Student: One glutamate on a helix of this target, a colicin D domain-containing protein from Enterobacterales, meets a leucine, an arginine and a tyrosine of the starting nanobody.

The target is: VIFVISDTKKNRETLTKFRDAIEEHLSDKDTVEKGTYRREKGSKVYFNPNTMNVVIIKSNGEFLSGWKINPDADNGRIYLETGEL

The nanobody is: QVQLQESGGGLVQAGGSLRLSCAASGRTLRIFSVGWFRQAPGTEREFVAAINWDDGSTYYADSVKGRFTISIDKAKNTVYLQMNSLKPEDTAVYYCAARLLGLGPDEYRYWGQGTQVTVSS

Tutor: That is Glu23, numbering each chain sequentially, without an antibody scheme. All structures and binding changes here are a model's predictions, not lab measurements. Each trial alters the parent, the best design so far.

Student: What do the nanobody changes F32L and L101M do?

Tutor: Computed binding goes down. In the parent, CDR1's Phe32 rests on target Asn60 and Gly61, and CDR3's Leu101 on target Tyr46 and Ile57. Both replacements stay hydrophobic but differ in shape, and the model cannot place the variant reliably.

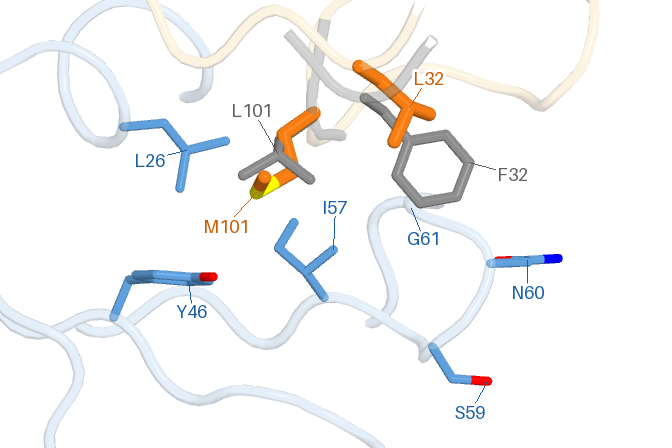
F32L and L101M near target Tyr46, Ile57, Asn60 and Gly61, with old side chains gray, new ones orange and target residues blue. Throughout, dashed lines are the polar contacts of just the one model drawn; some don't hold up in repeat predictions, and the text doesn't count them.

Student: And L103Y with E107Y, in CDR3?

Tutor: Predicted affinity is lower, and the pose uncertain. Leu103 only grazes target Gly61 and Glu62, but Glu107 forms a salt bridge with target Arg19. Neutral tyrosine cannot replace that, which may explain the drop.

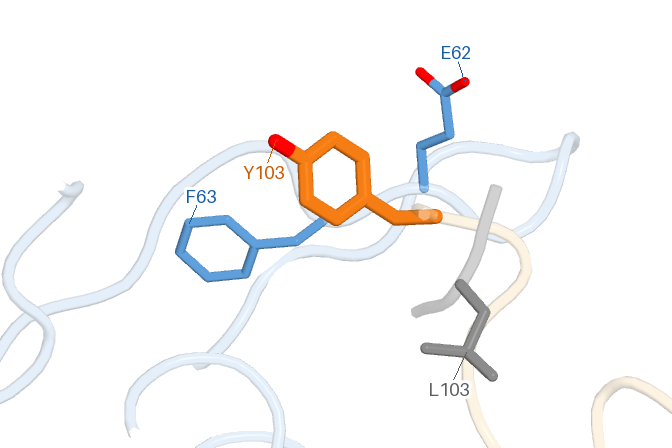
L103Y beside target Glu62 and Phe63.

Student: R30S with R109Y?

Tutor: The variant is less likely to bind, by the model, and finds no settled position. CDR1's Arg30 hydrogen-bonds to the backbone of target Leu26 and Thr31, while CDR3's Arg109 pairs with target Asp20 and Glu23. Serine lacks the reach, and tyrosine the charge.

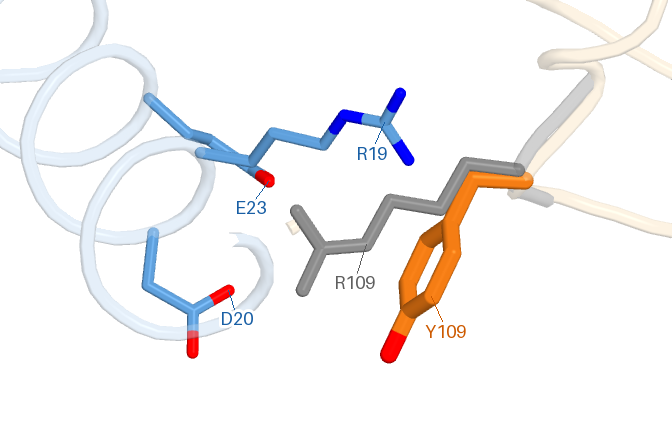
R109Y overlaid on the parent's pose, near target Arg19, Asp20 and Glu23.

Student: What about G102I and P105S, in CDR3?

Tutor: Computed binding is about the same, so the parent stays. Gly102's backbone hydrogen bonds to target Gly61 and Phe63 give way to isoleucine packing against Ile57 and Gly61. Ser105 loses proline's contact with target Glu62. The nanobody shifts: its Arg27 and Thr28 reach target Ser27, while Phe32 leaves the target's loop and Leu101 leaves Tyr46. Gains and losses seem to cancel.

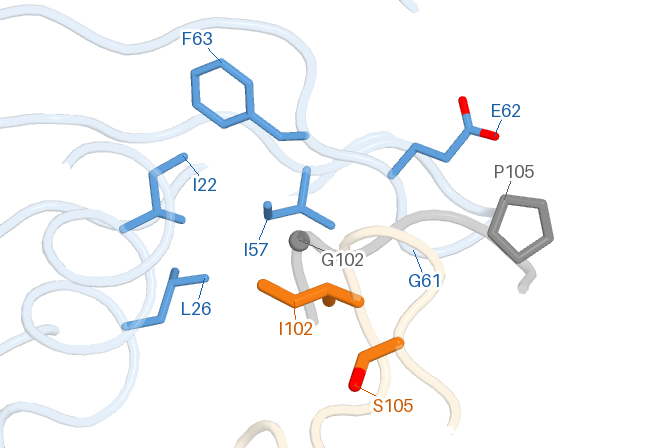
G102I and P105S with target Ile57, Gly61, Glu62 and Phe63.

Student: R30G and Y110F?

Tutor: Predicted affinity falls, with no dependable pose. Glycine removes the side chain that meets target Leu26 and Thr31. Phenylalanine keeps the ring of CDR3's Tyr110 but lacks the hydroxyl for hydrogen bonding to target Glu23. Either loss could matter.

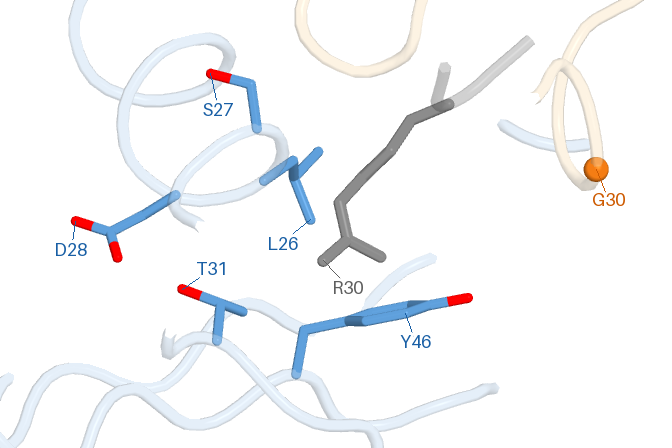
R30G superimposed on the parent's pose, near target Leu26 and Thr31.

Student: How do L101Y and L103D fare?

Tutor: By the model, binding is less likely, and the placement is unclear. Tyrosine brings bulk and a hydroxyl where leucine meets target Tyr46 and Ile57. Asp103 may be repelled by target Glu62.

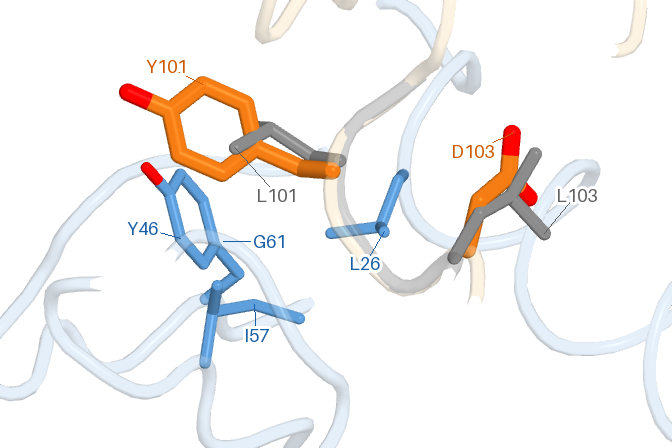
L101Y and L103D on the parent's pose, near target Leu26, Tyr46, Ile57 and Gly61.

Student: E107D with Y110V?

Tutor: Computed binding drops, and no clear complex emerges. Aspartate keeps the charge but may be too short to reach target Arg19. Valine offers target Glu23 neither ring nor hydroxyl.

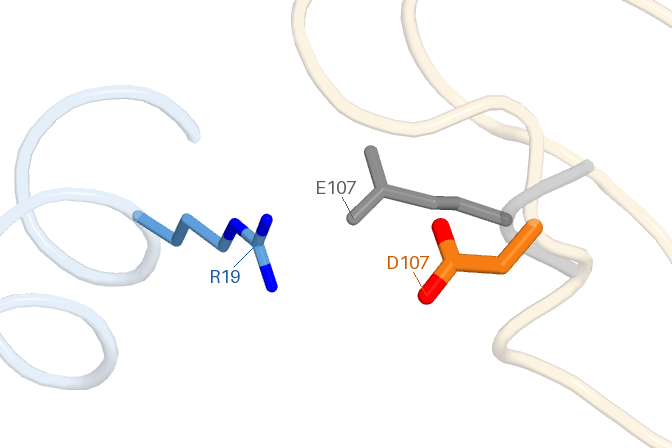
E107D overlaid on the parent's pose, beside target Arg19.

Student: And E107D with R30F?

Tutor: Predicted affinity is lower here too, the pose unresolved. Besides shortening the partner of target Arg19, this installs a ring that cannot donate hydrogen bonds to the backbone of target Leu26 and Thr31.

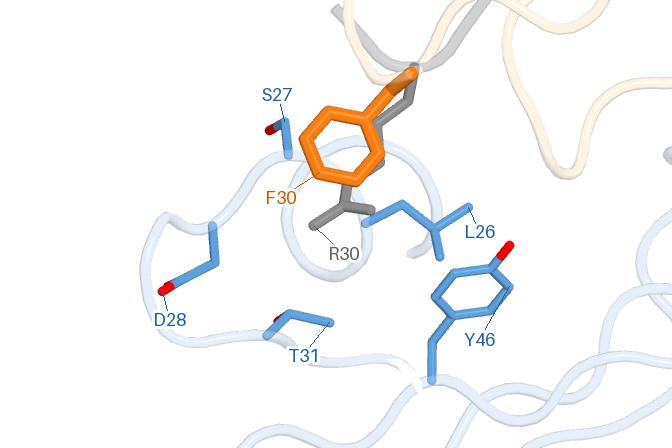
R30F near target Leu26, Thr31 and Tyr46.

Student: G102F and E107W?

Tutor: This pair is less likely to bind, by the model, which cannot settle on a pose. Phenylalanine might crowd the backbone pairing with target Gly61 and Phe63, and tryptophan gives up the salt bridge to Arg19.

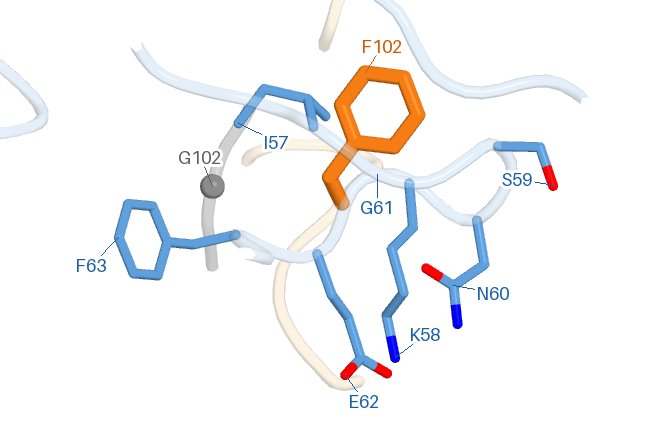
G102F superimposed on the parent's pose, near target Gly61, Glu62 and Phe63.

Student: G102D and E107I, at the same positions?

Tutor: Down goes computed binding, with the placement in doubt. Aspartate puts negative charge near target Glu62, while isoleucine removes it opposite Arg19. Every change to Glu107 so far accompanies a drop, though never alone.

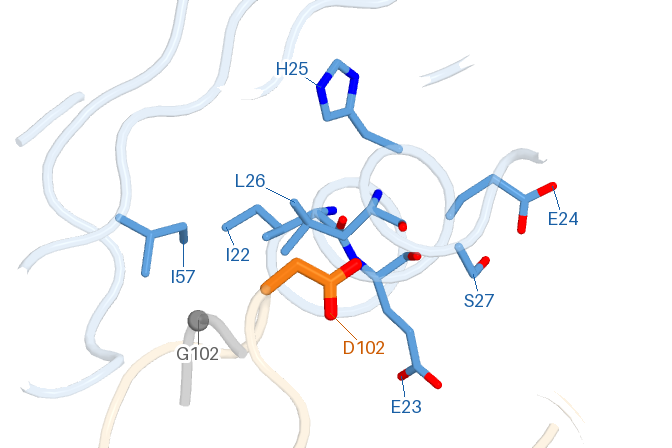
G102D on the parent's pose, with target Ile22, Glu23, Leu26 and Ile57.

Student: What happens with G104A and R109Y?

Tutor: Predicted affinity declines, and the pose is unreliable. CDR3's Gly104 just brushes target Glu62, though alanine could restrict the loop's shape. Tyrosine again forfeits the salt bridges to target Asp20 and Glu23.

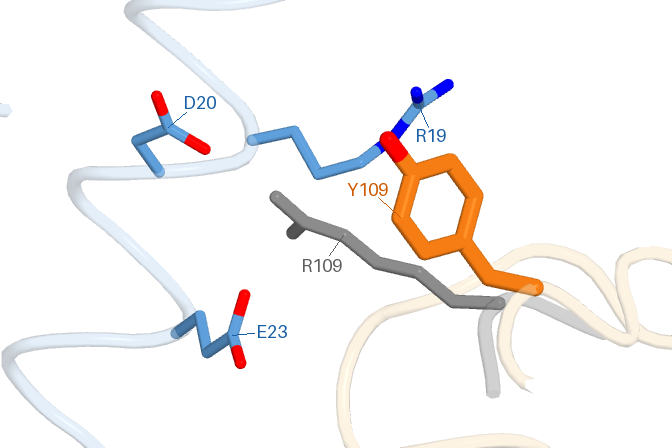
R109Y near target Arg19, Asp20 and Glu23.

Student: And P105V with R109Y?

Tutor: The model again finds binding less likely, without a firm pose. Valine replaces the rigid proline lying against target Glu62. R109Y now fares poorly with three different partners, suggesting that the target's acidic patch favors a positive charge.

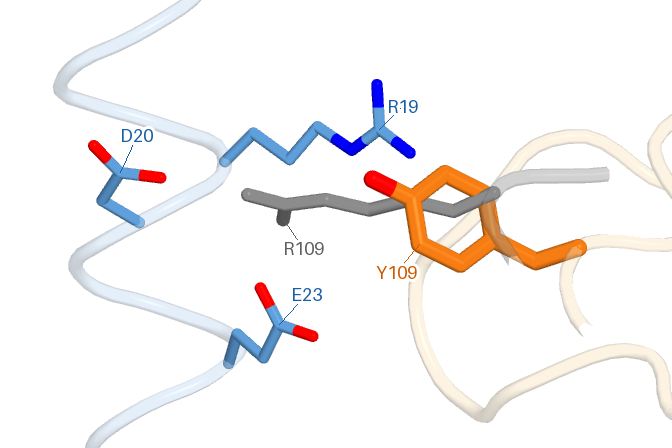
R109Y with target Arg19, Asp20 and Glu23.

Student: R30F and F32N, both in CDR1?

Tutor: Computed binding decreases, and the complex is poorly defined. Phe30 cannot make arginine's hydrogen bonds, and small, polar Asn32 probably covers target Asn60 and Gly61 less well than a ring.

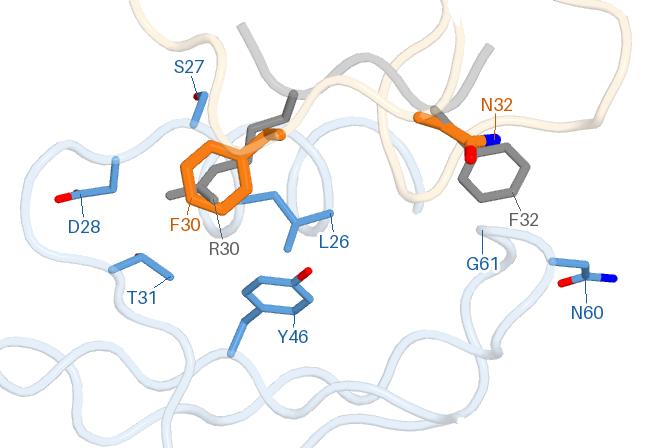
R30F and F32N near target Leu26, Thr31, Asn60 and Gly61.

Student: L100Y and L101F, in CDR3?

Tutor: Predicted affinity is higher, and this becomes the parent. Tyr100 keeps leucine's contact with target Glu23 and adds Ser27. Phe101 trades target Tyr46 for Arg19, Ile22, Glu23, Leu26 and Phe63, retaining Ile57. Its ring plausibly fills this partly hydrophobic surface better, though the two changes cannot be judged separately.

Elsewhere, the nanobody's Arg27 gains a salt bridge to target Glu24 and a hydrogen bond to Ser27, and Arg30 reaches the backbone of target Asp28. Pro105 leaves Glu62.

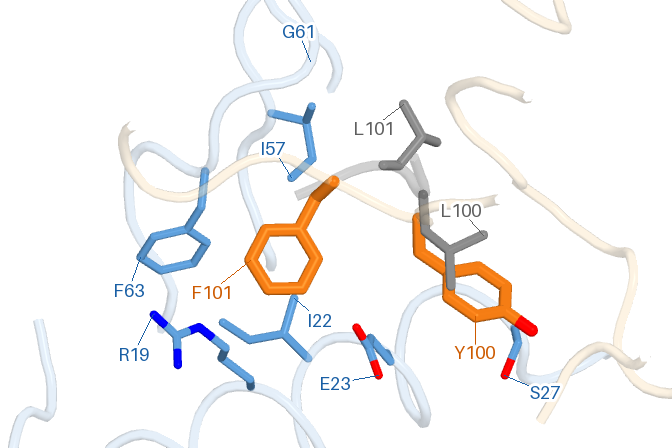
L100Y and L101F with target Arg19, Ile22, Glu23, Ser27, Ile57 and Phe63.

Student: From there, Y100L with R109H?

Tutor: Computed binding goes down sharply, and the model cannot position the nanobody with confidence. Leucine gives up the ring lying on target Glu23 and Ser27. Histidine, shorter than arginine and mostly neutral, is unlikely to preserve the salt bridges to Asp20 and Glu23.

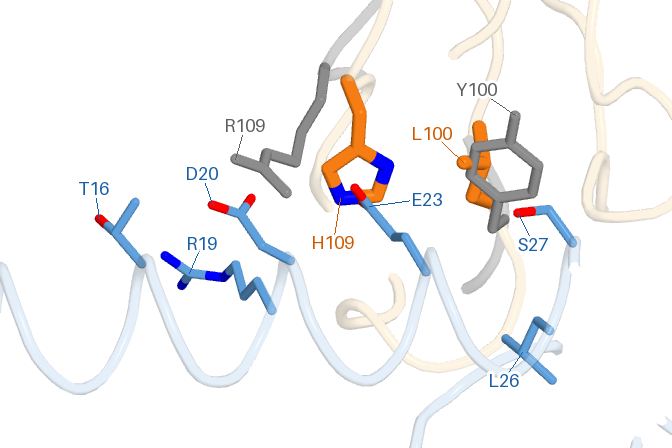
R109H and Y100L overlaid on the parent's pose, near target Asp20, Glu23 and Ser27.

Student: R27K and L29Y, in CDR1?

Tutor: The variant is less likely to bind, by the model. Lysine keeps the salt bridge to target Glu24 and still touches Ser27, but loses the hydrogen bond to it. Tyr29 meets target Ser27 and Lys29 just as leucine does. The missing bond may contribute, but the contacts explain little more.

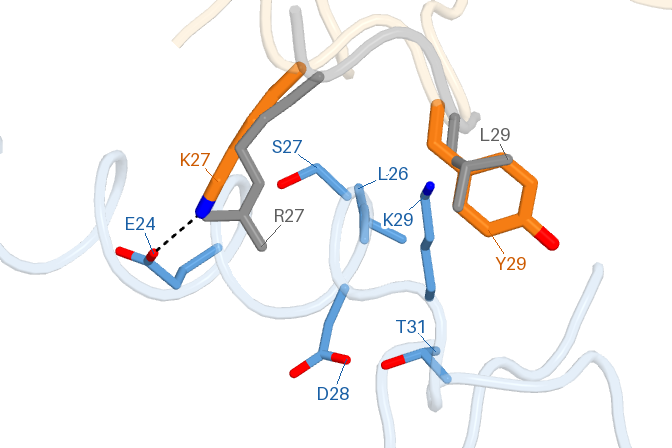
R27K and L29Y near target Glu24, Ser27 and Lys29.

Student: R99N and G102R, in CDR3?

Tutor: Predicted affinity is far higher, making this the parent. Arg99, initially bonded to target Asn60's backbone, has no lasting contact by now, and neither does Asn99. Arg102 retains glycine's backbone bonds to target Gly61 and Phe63, adds a hydrogen bond to Asn60's backbone, and lies against Gly61 and Glu62. These additions plausibly explain the gain, although R99N could help indirectly.

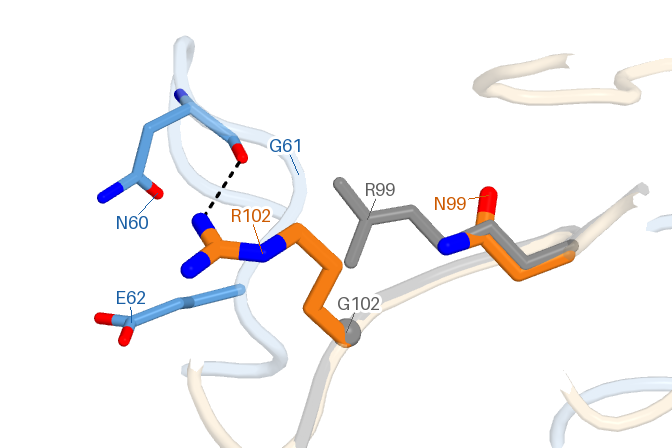
G102R and R99N with target Asn60, Gly61 and Glu62.

Student: F101I and R102F?

Tutor: By the model, binding is much less likely, with no trustworthy pose. Isoleucine probably cannot span the surface from target Arg19 to Phe63 as the ring does, and Phe102 has no side-chain donor for Asn60's backbone.

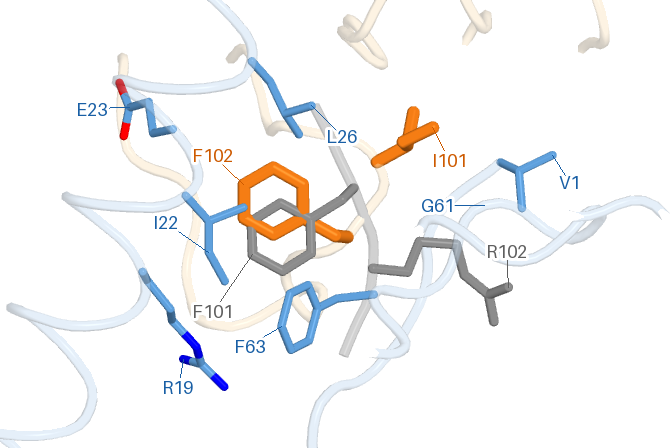
F101I and R102F near target Arg19, Ile22, Leu26, Gly61 and Phe63.

Student: Which design is best overall?

Tutor: The one carrying R99N, L100Y, L101F and G102R. Its predicted affinity is far higher than at the start, though the modelled interface is only moderately confident.

Its sequence is: QVQLQESGGGLVQAGGSLRLSCAASGRTLRIFSVGWFRQAPGTEREFVAAINWDDGSTYYADSVKGRFTISIDKAKNTVYLQMNSLKPEDTAVYYCAANYFRLGPDEYRYWGQGTQVTVSS

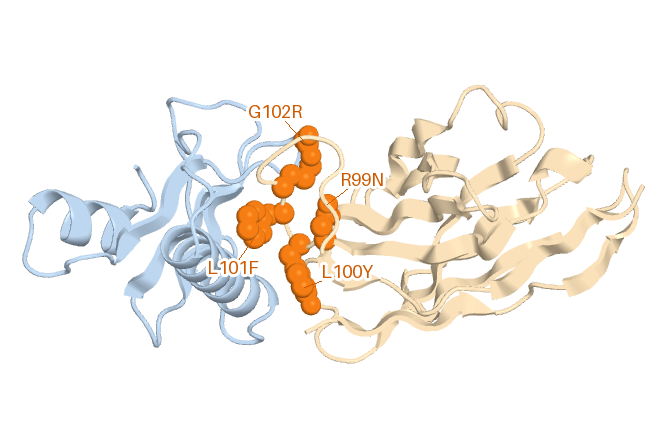
The whole final complex, with the target pale blue, the nanobody pale orange and side chains differing from the start as orange spheres.

Student: So what does this target want?

Tutor: The predictions favor aromatic rings at nanobody positions 100 and 101: tyrosine over target Glu23 and Ser27, and phenylalanine against Ile22, Leu26 and Phe63. Along the helix they favor matched charges, with Glu107 opposite target Arg19, Arg109 opposite Asp20 and Glu23, and Arg27 opposite Glu24, plus Tyr110's hydrogen bond to Glu23. Arginines at 30 and 102 reach exposed target backbone, and Phe32 covers Asn60 and Gly61.

They disfavor shortening or neutralizing those charged side chains, or shrinking the rings. Since every trial pairs two changes, each single preference remains an inference.